Substitutions in a nanobody designed against TusB

The target is the sulfur transfer complex subunit TusB from Pasteurellaceae: MLYTFSQAVYDKNELNRYFQYMNEDDAVVLWQDGVLLAIKETDLLAESKAPIYVLDTDVQARGLVDLINDNWLISSDDLTELTNEVTPQFAL

The starting binder is a nanobody, numbered sequentially along its chain: QVKLEESGGGSVQTGGSLRLTCAASGRTALIRDIGWFRQAPGKEREFVSGIMLYRGNTGYADSVKGRFTISRDNAKNTVDLQMNSLKPEDTAIYYCAALLGSQWTTLPEDYDYWGQGTQVTVSS

The predicted pose of the binder on its target:
Amino acid sequence: MLYTFSQAVYDKNELNRYFQYMNEDDAVVLWQDGVLLAIKETDLLAESKAPIYVLDTDVQARGLVDLINDNWLISSDDLTELTNEVTPQFAL
Amino acid sequence: QVKLEESGGGSVQTGGSLRLTCAASGRTALIRDIGWFRQAPGKEREFVSGIMLYRGNTGYADSVKGRFTISRDNAKNTVDLQMNSLKPEDTAIYYCAALLGSQWTTLPEDYDYWGQGTQVTVSS
């Protein structure tokens, strides 16, 4: 399942539950305001069973380029490929 | 799943060149970085070179800088290691490995997927 997080703030118990249900066959995309989770939830993301991907244009638009590691960044083309390979999508 | 397969290994004389290819298949959109590692007989697996696929940043072990070049083929899902000015000390099994959505590392234990390896032998 592809978990796409679009918001900067989630209920902490719900956020913890999503990451508890994930496994290594899933993937996480942070996009729109959800890119802020890469700064706000570093401990949760570090323990994720699923790999983490962050959309570069949304990082750039928010002035976060220097705060987020390039290793997590994906382009819009990369995101399109992820949505084709990791199904279904769960939009949050 | 991601699957990696190395090719291009073989035997060459000192000063020769070889080109290794790492071909990725399966869920390749998950891959963030490709690294090359090598293991000589009786030694531990060591980092050789790596490439970050997002922006193409590269890294090299000091022992191979200026002799080896890592590159990505845009035609896809392949990463090449051009090895020039080969020495007997470069004799090893060469492995490619993939990192998915995680921080860059040169530590073998941090890599998510591994190829089977290809033998490189450099004779004097």

Every structure and effect on binding described here is a computed estimate, not a measurement.

Round 1. Is it predicted to harm binding if the binder has asparagine in place of Arg55 and threonine in place of Ser102?

Result: No, the predicted gain is large, and this variant becomes the current lead. Position 55, in CDR2, only grazes target Asp70 before and after. In CDR3, Ser102 merely brushes target Asn71 and Trp72, whereas Thr102 hydrogen-bonds to Asn71 through its backbone. Binder Arg32 also comes to rest against Asn71. The loop may be better seated, though neither substitution can be credited alone.

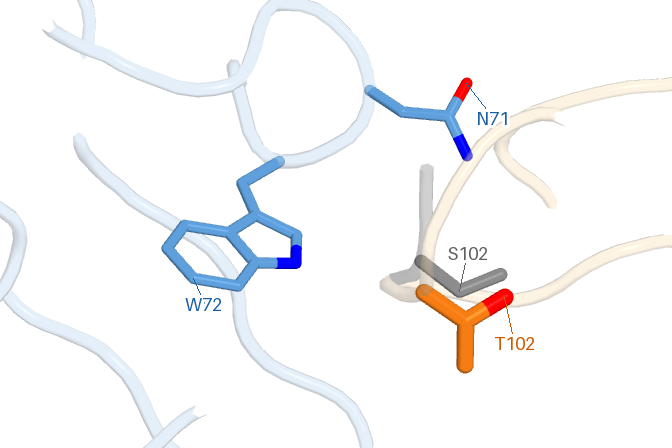
Threonine in place of Ser102 near target Asn71 and Trp72, with old side chains gray, new ones orange and target residues blue. These views use one predicted model apiece and draw its polar contacts as dashes; some don't hold up in repeat predictions, and the text doesn't count them.

Round 2. Up, down or flat: where does predicted binding go with tyrosine in place of Arg27 and isoleucine in place of Thr28?

Result: Down sharply, with no reliable complex. In the lead, these CDR1 residues hold target Glu85, on a helix. Arg27 lies against it and hydrogen-bonds to its backbone, while the backbone of Thr28 bonds to it too. Removing a positive charge and adding hydrophobic bulk plausibly suits this acidic spot poorly.

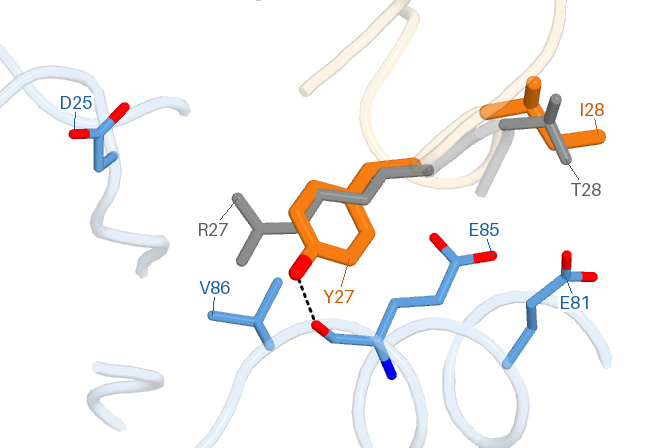
Tyrosine in place of Arg27 and isoleucine in place of Thr28, with target Asp25, Glu81, Glu85 and Val86.

Round 3. With glycine in place of Arg32 and arginine in place of Tyr54, is the binder expected to hold more tightly than the current lead?

Result: No, far less tightly, and its placement becomes uncertain. Arg32, in CDR1, forms a salt bridge with target Asp78, hydrogen-bonds to the backbone of Leu73 and lies against Tyr53, Asn71 and Ile74. Glycine has no side chain for this work. Tyr54, in CDR2, hydrogen-bonds to target Asp56 and packs against it, Leu73 and Ile74. Arginine could pair with the acid but may replace the ring poorly.

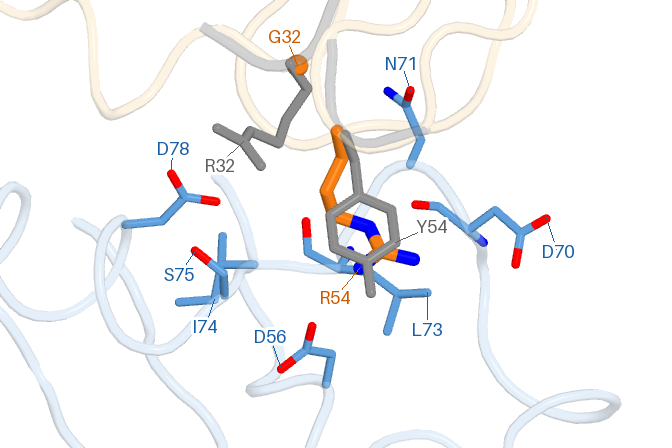
Glycine in place of Arg32 and arginine in place of Tyr54, overlaid on the lead's pose near target Asp56, Leu73, Ile74 and Asp78.

Round 4. Are tyrosines in place of Gly101 and Gln103 predicted to be enhancing, neutral or detrimental for affinity?

Result: Strongly detrimental. In CDR3, Gly101 pairs backbone to backbone with target Ile52, on a strand, and its backbone also bonds to Tyr53 and Trp72. Tyr101 loses these bonds and rests on target Pro51. Tyr103 reaches target Trp72 from a position that had little contact, and binder Arg32 gains hydrogen bonds, but binder Arg27 and Leu30 let go of Glu85 and Leu82 respectively. Glycine probably permits a close approach that a ring obstructs.

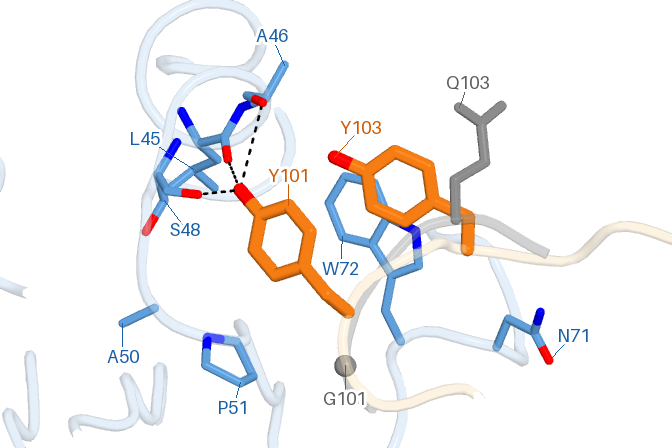
Tyrosines in place of Gly101 and Gln103, with target Pro51, Asn71 and Trp72.

Round 5. Going by the prediction, should isoleucine in place of Leu100 with lysine in place of Gly101 be kept, cut or treated with indifference?

Result: Cut, as predicted binding worsens. Ile100 sits against target Pro51 as leucine does, but Lys101 gives up the glycine's backbone bonds and only skims target Lys49. Binder Arg32 finds new backbone partners in Ile52 and Asn71 while losing its hold on Leu73, Ile74 and Asp78. Again, a side chain at 101 appears to disturb the fit.

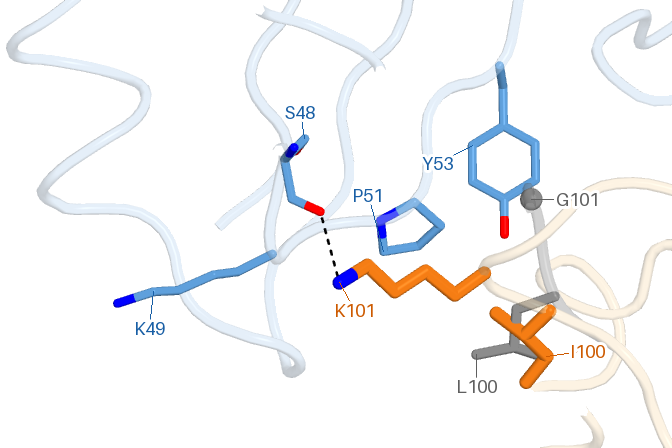
Isoleucine in place of Leu100 and lysine in place of Gly101, with the old binder overlaid on the new pose near target Lys49, Pro51 and Tyr53.

Round 6. Is aspartate in place of Tyr54, together with valine in place of Thr102, expected to be deleterious to binding?

Result: Yes, severely, and no trustworthy pose emerges. Aspartate removes the ring that covers target Leu73 and Ile74 and brings a negative charge toward Asp56, where repulsion is likely. Valine resembles threonine in shape and could in principle keep the backbone bond to target Asn71, so position 54 is the likelier cause.

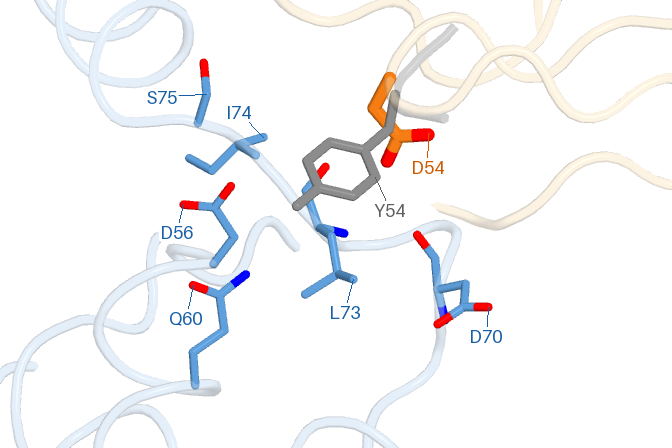
Aspartate in place of Tyr54, overlaid on the lead's pose near target Asp56, Leu73 and Ile74.

Round 7. Does modelled binding rise, fall or stay level with histidine in place of Arg32 and arginine in place of Tyr54?

Result: It falls steeply, leaving no dependable binding position. Histidine is shorter than arginine and mostly uncharged at neutral pH, making it an unlikely salt-bridge partner for target Asp78. The tyrosine's fit against target Asp56, Leu73 and Ile74 is also given up. As in round 3, the two losses cannot be separated.

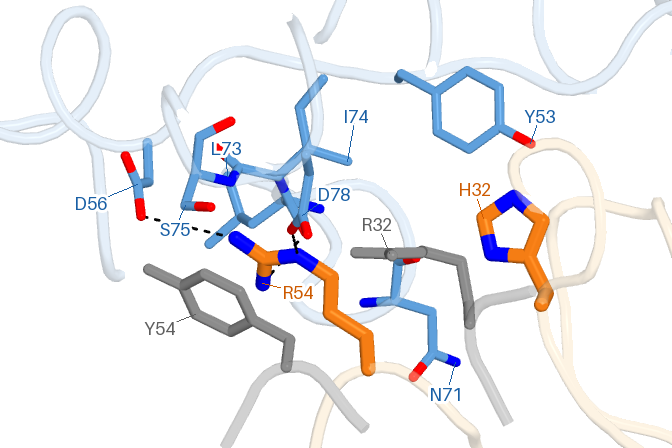
Histidine in place of Arg32 and arginine in place of Tyr54, with target Tyr53, Asp56, Ile74 and Asp78.

Round 8. Is a variant with valines in place of Asp33 and Tyr54 predicted to bind more tightly than the current lead?

Result: No, much less tightly, and the model cannot place it with confidence. Asp33, in CDR1, hydrogen-bonds to target Asn71, and Tyr54 to target Asp56. Valine's side chain can do neither, and is probably too short to match the tyrosine's packing.

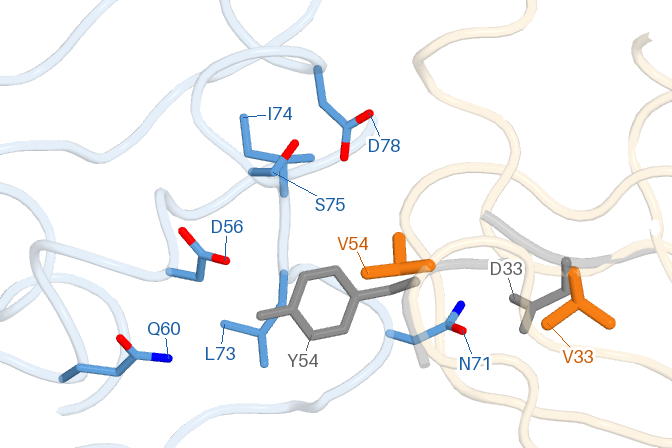
Valines in place of Asp33 and Tyr54, overlaid on the lead's pose near target Asp56, Asn71, Leu73 and Ile74.

Round 9. How does the predicted effect of tyrosines in place of Met52 and Gly101 classify: enhancing, neutral or detrimental?

Result: Highly detrimental, with the pose left in doubt. Met52, in CDR2, lies against target Asp70 and Asn71, where a rigid ring may fit less easily than a flexible chain. Tyrosine at 101 probably again blocks the backbone pairing with target Ile52.

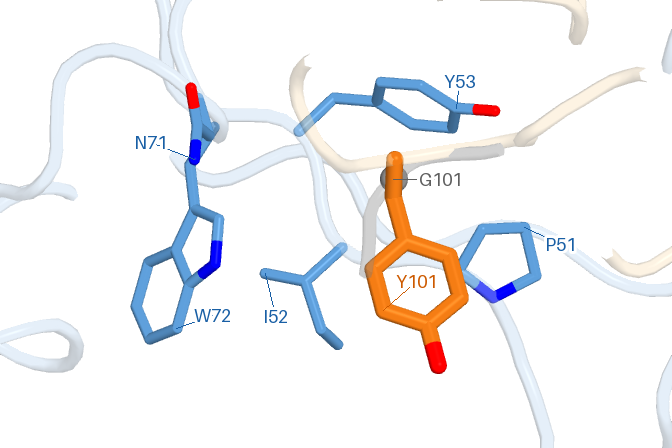
Tyrosine in place of Gly101, with target Pro51, Ile52, Tyr53 and Trp72.

Round 10. What is the computed call on glutamate in place of Asp33 and tryptophan in place of Tyr54: keep, cut or indifferent?

Result: Cut, since predicted binding drops greatly and no convincing complex forms. Both substitutions look conservative, but glutamate's extra length may misalign the hydrogen bond to target Asn71. Tryptophan is bulkier than tyrosine and has no hydroxyl to offer target Asp56. Keeping the chemical class is apparently not enough at one or both positions.

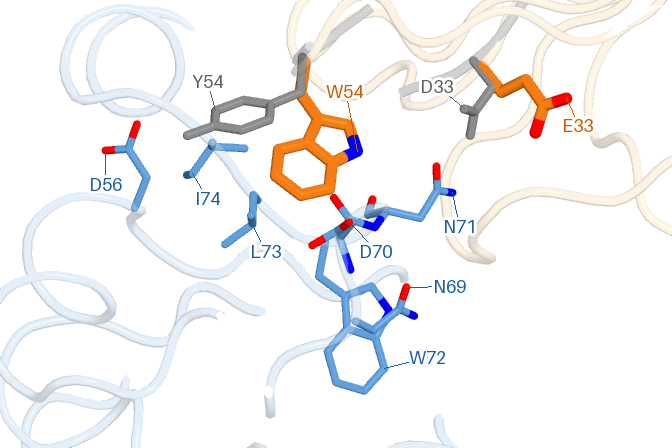
Glutamate in place of Asp33 and tryptophan in place of Tyr54, overlaid on the lead's pose near target Asp56, Asn71 and Leu73.

Round 11. Would leucine in place of Arg32 and arginine in place of Trp104 be predicted to hurt binding?

Result: Yes, badly. Leu32 touches target Tyr53 and Trp72 but loses the Asp78 salt bridge and the bond to Leu73. In CDR3, Arg104 packs against target Asn71 and bonds to its backbone, where tryptophan hardly made contact. However, binder Asp33 and Thr102 lose their bonds to Asn71, and Gly101 its bond to Tyr53. The new contacts seem a poor trade for that polar network.

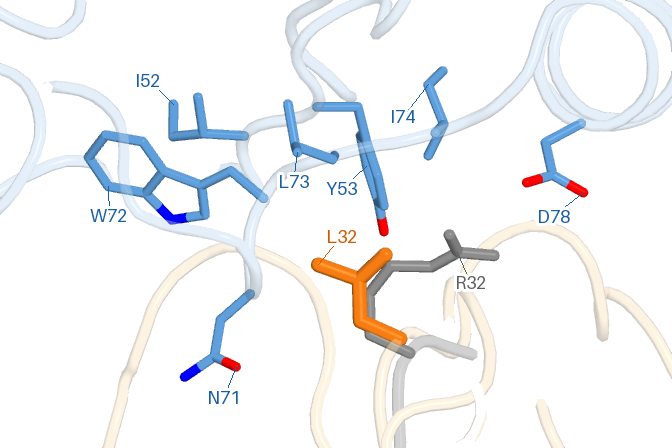
Leucine in place of Arg32, with target Tyr53, Trp72, Leu73 and Asp78.

Round 12. With histidines in place of Arg27 and Asp33, is predicted binding up, down or flat?

Result: Far down, without a credible pose. Histidine lacks the reach and steady charge of Arg27 beside target Glu85, and its ring may be awkward where Asp33 meets target Asn71. Either could be responsible.

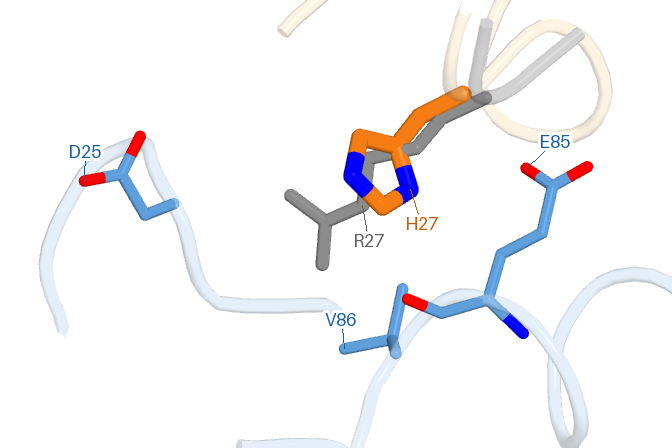
Histidine in place of Arg27, with target Asp25, Glu85 and Val86.

Round 13. Do threonine in place of Met52 and leucine in place of Tyr54 give tighter modelled binding than the current lead?

Result: No, far weaker, and the docking is unreliable. Threonine may fall short of target Asp70 and Asn71, which methionine reaches. Leucine suits the hydrophobic target Leu73 and Ile74 in principle but cannot hydrogen-bond to Asp56, suggesting that this site needs more than a nonpolar surface.

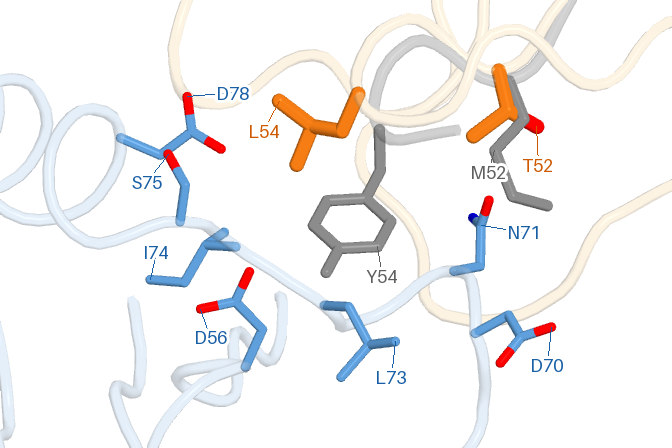
Threonine in place of Met52 and leucine in place of Tyr54, overlaid on the lead's pose near target Asp56, Asp70, Asn71 and Leu73.

Round 14. Enhancing, neutral or detrimental: what is expected for affinity from histidine in place of Ala29 and asparagine in place of Arg32?

Result: Very detrimental, and the model settles on no clear arrangement. Ala29, in CDR1, nestles against target Glu81 and Leu82 with its backbone bonded to Glu85, so a ring may crowd that helix. Asparagine has neither the length nor the charge for arginine's bridge to target Asp78.

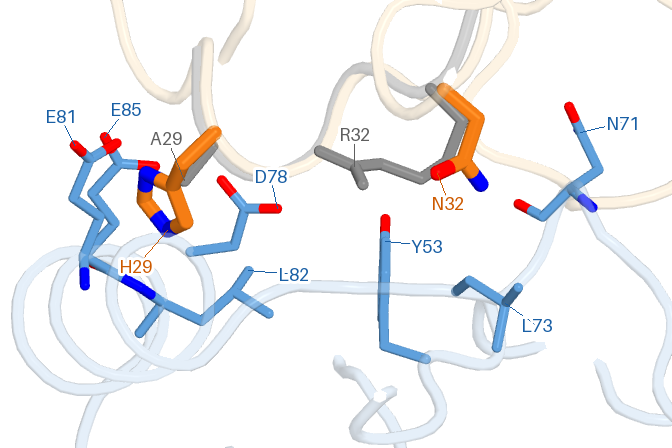
Histidine in place of Ala29 and asparagine in place of Arg32, overlaid on the lead's pose near target Asp78, Glu81, Leu82 and Glu85.

Round 15. On predicted binding, are threonine in place of Asp33 and tryptophan in place of Thr102 a keep, a cut or a matter of indifference?

Result: Keep. Predicted binding improves, and both join the earlier Asn55 in the current lead. Thr33 preserves the hydrogen bond to target Asn71. Trp102 retains its backbone bond to Asn71 and spreads its ring over the target loop of Ser48, Lys49, Ala50 and Pro51. Binder Leu30 now reaches Val86 and the Leu100 backbone bonds to Asn71, though Met52 eases away from Asp70. The added packing is a plausible cause, but is not tested alone.

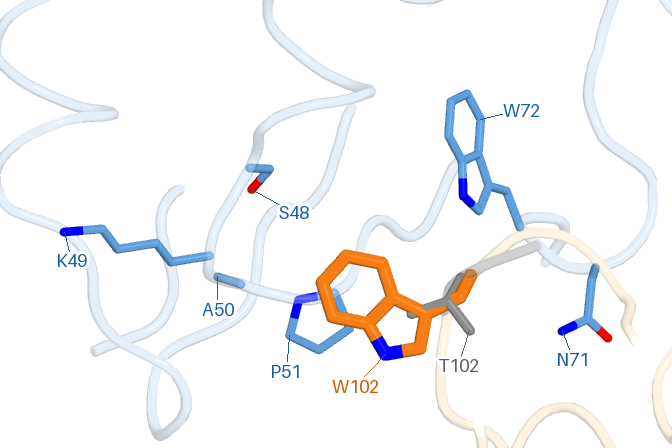
Tryptophan in place of Thr102, with target Ser48, Lys49, Ala50, Pro51 and Asn71.

Round 16. Are arginine in place of Gly26 and isoleucine in place of Thr28 deleterious to predicted binding?

Result: Yes, markedly, and the complex is no longer well defined. Gly26 only skirts target Glu85, while Thr28 bonds to it through the backbone. Arginine might seem a good partner for an acid, but replacing glycine could reshape CDR1. Isoleucine at 28 also features in round 2's loss and may share the blame.

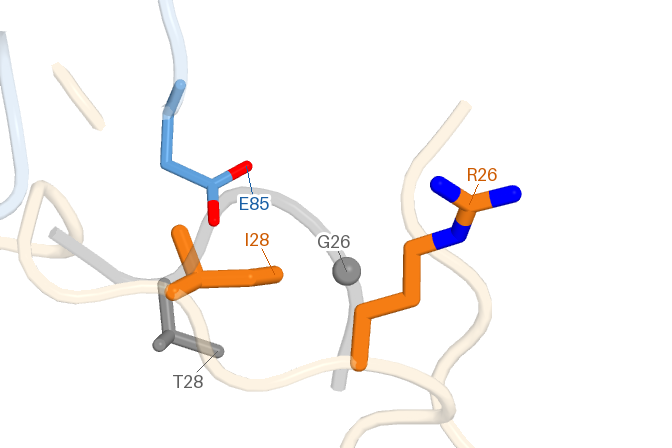
Arginine in place of Gly26 and isoleucine in place of Thr28, with target Glu85.

Round 17. Which way does computed binding move with tyrosine in place of Thr33 and asparagine in place of Met52: up, down or neither?

Result: Down by a wide margin. Tyr33 loses the hydrogen bond to target Asn71, perhaps because its hydroxyl sits too far out. Position 52 is only in faint contact with target Asp70 and Asn71 either way. Binder Thr28 and Leu30 also release Glu85 and Val86 respectively, which suggests that CDR1 shifts.

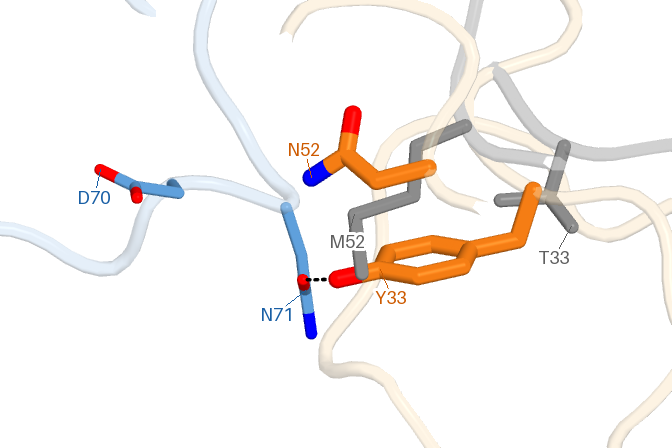
Tyrosine in place of Thr33 and asparagine in place of Met52, with target Asp70 and Asn71.

Round 18. With glutamine in place of Asn55 and isoleucine in place of Leu99, does the model expect tighter binding than for the current lead?

Result: No, it expects much weaker binding and finds no secure pose. Asn55 in CDR2 scarcely meets target Asp70, and Leu99 in CDR3 scarcely meets target Asn71. These contacts do not explain so large a loss.

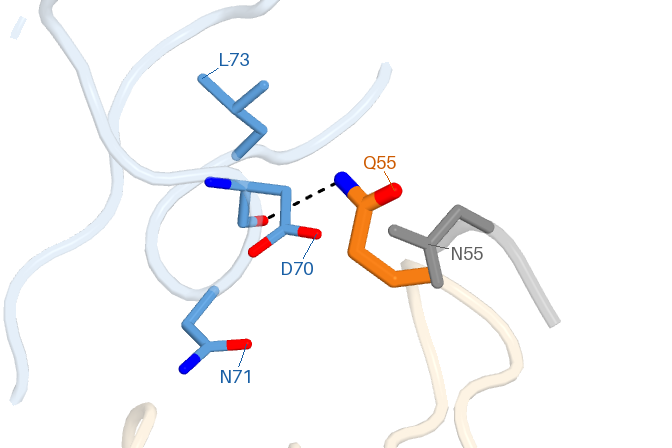
Glutamine in place of Asn55, with target Asp70, Asn71 and Leu73.

The best design overall is that of round 15, with threonine in place of Asp33, asparagine in place of Arg55 and tryptophan in place of Ser102. Its interface is modelled with confidence, and its predicted binding is far better than the starting design's.

Its sequence is: QVKLEESGGGSVQTGGSLRLTCAASGRTALIRTIGWFRQAPGKEREFVSGIMLYNGNTGYADSVKGRFTISRDNAKNTVDLQMNSLKPEDTAIYYCAALLGWQWTTLPEDYDYWGQGTQVTVSS

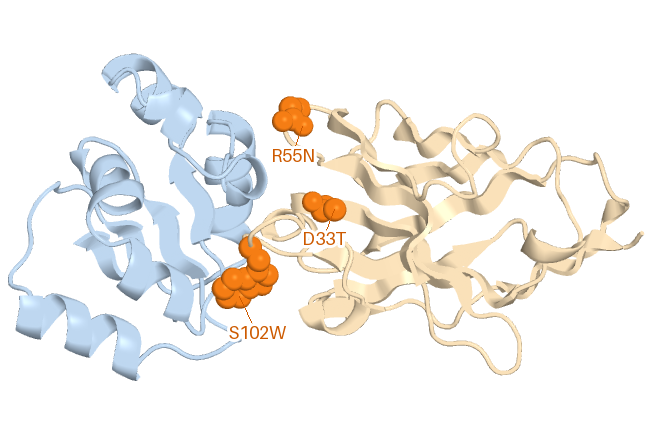
The whole final complex, with the target pale blue, the binder pale orange and side chains that differ from the start as orange spheres.

What does this target want from a binder? Because substitutions come in pairs, each preference is an inference. In CDR1, the predictions favor Arg27, Thr28 and a small Ala29 along the target helix bearing Glu85, with hydrophobic Leu30 against Tyr53, Leu82 and Val86. They favor a long, positive arginine at 32 to reach target Asp78, and a short hydrogen-bonding residue, threonine or aspartate, at 33 for target Asn71.

In CDR2, they favor tyrosine at 54, combining a ring for target Leu73 and Ile74 with a hydroxyl for Asp56. In CDR3, they favor Leu100 against target Pro51, glycine at 101 for backbone pairing with Ile52, and a broad tryptophan at 102 over the loop from Ser48 to Pro51.

The predictions argue against replacing binder Arg32 or Tyr54, adding a side chain at 101, or putting rings at 27, 29 or 33. They also urge caution at lightly contacting positions such as 26, 52, 55 and 99, where even mild substitutions can accompany large predicted losses.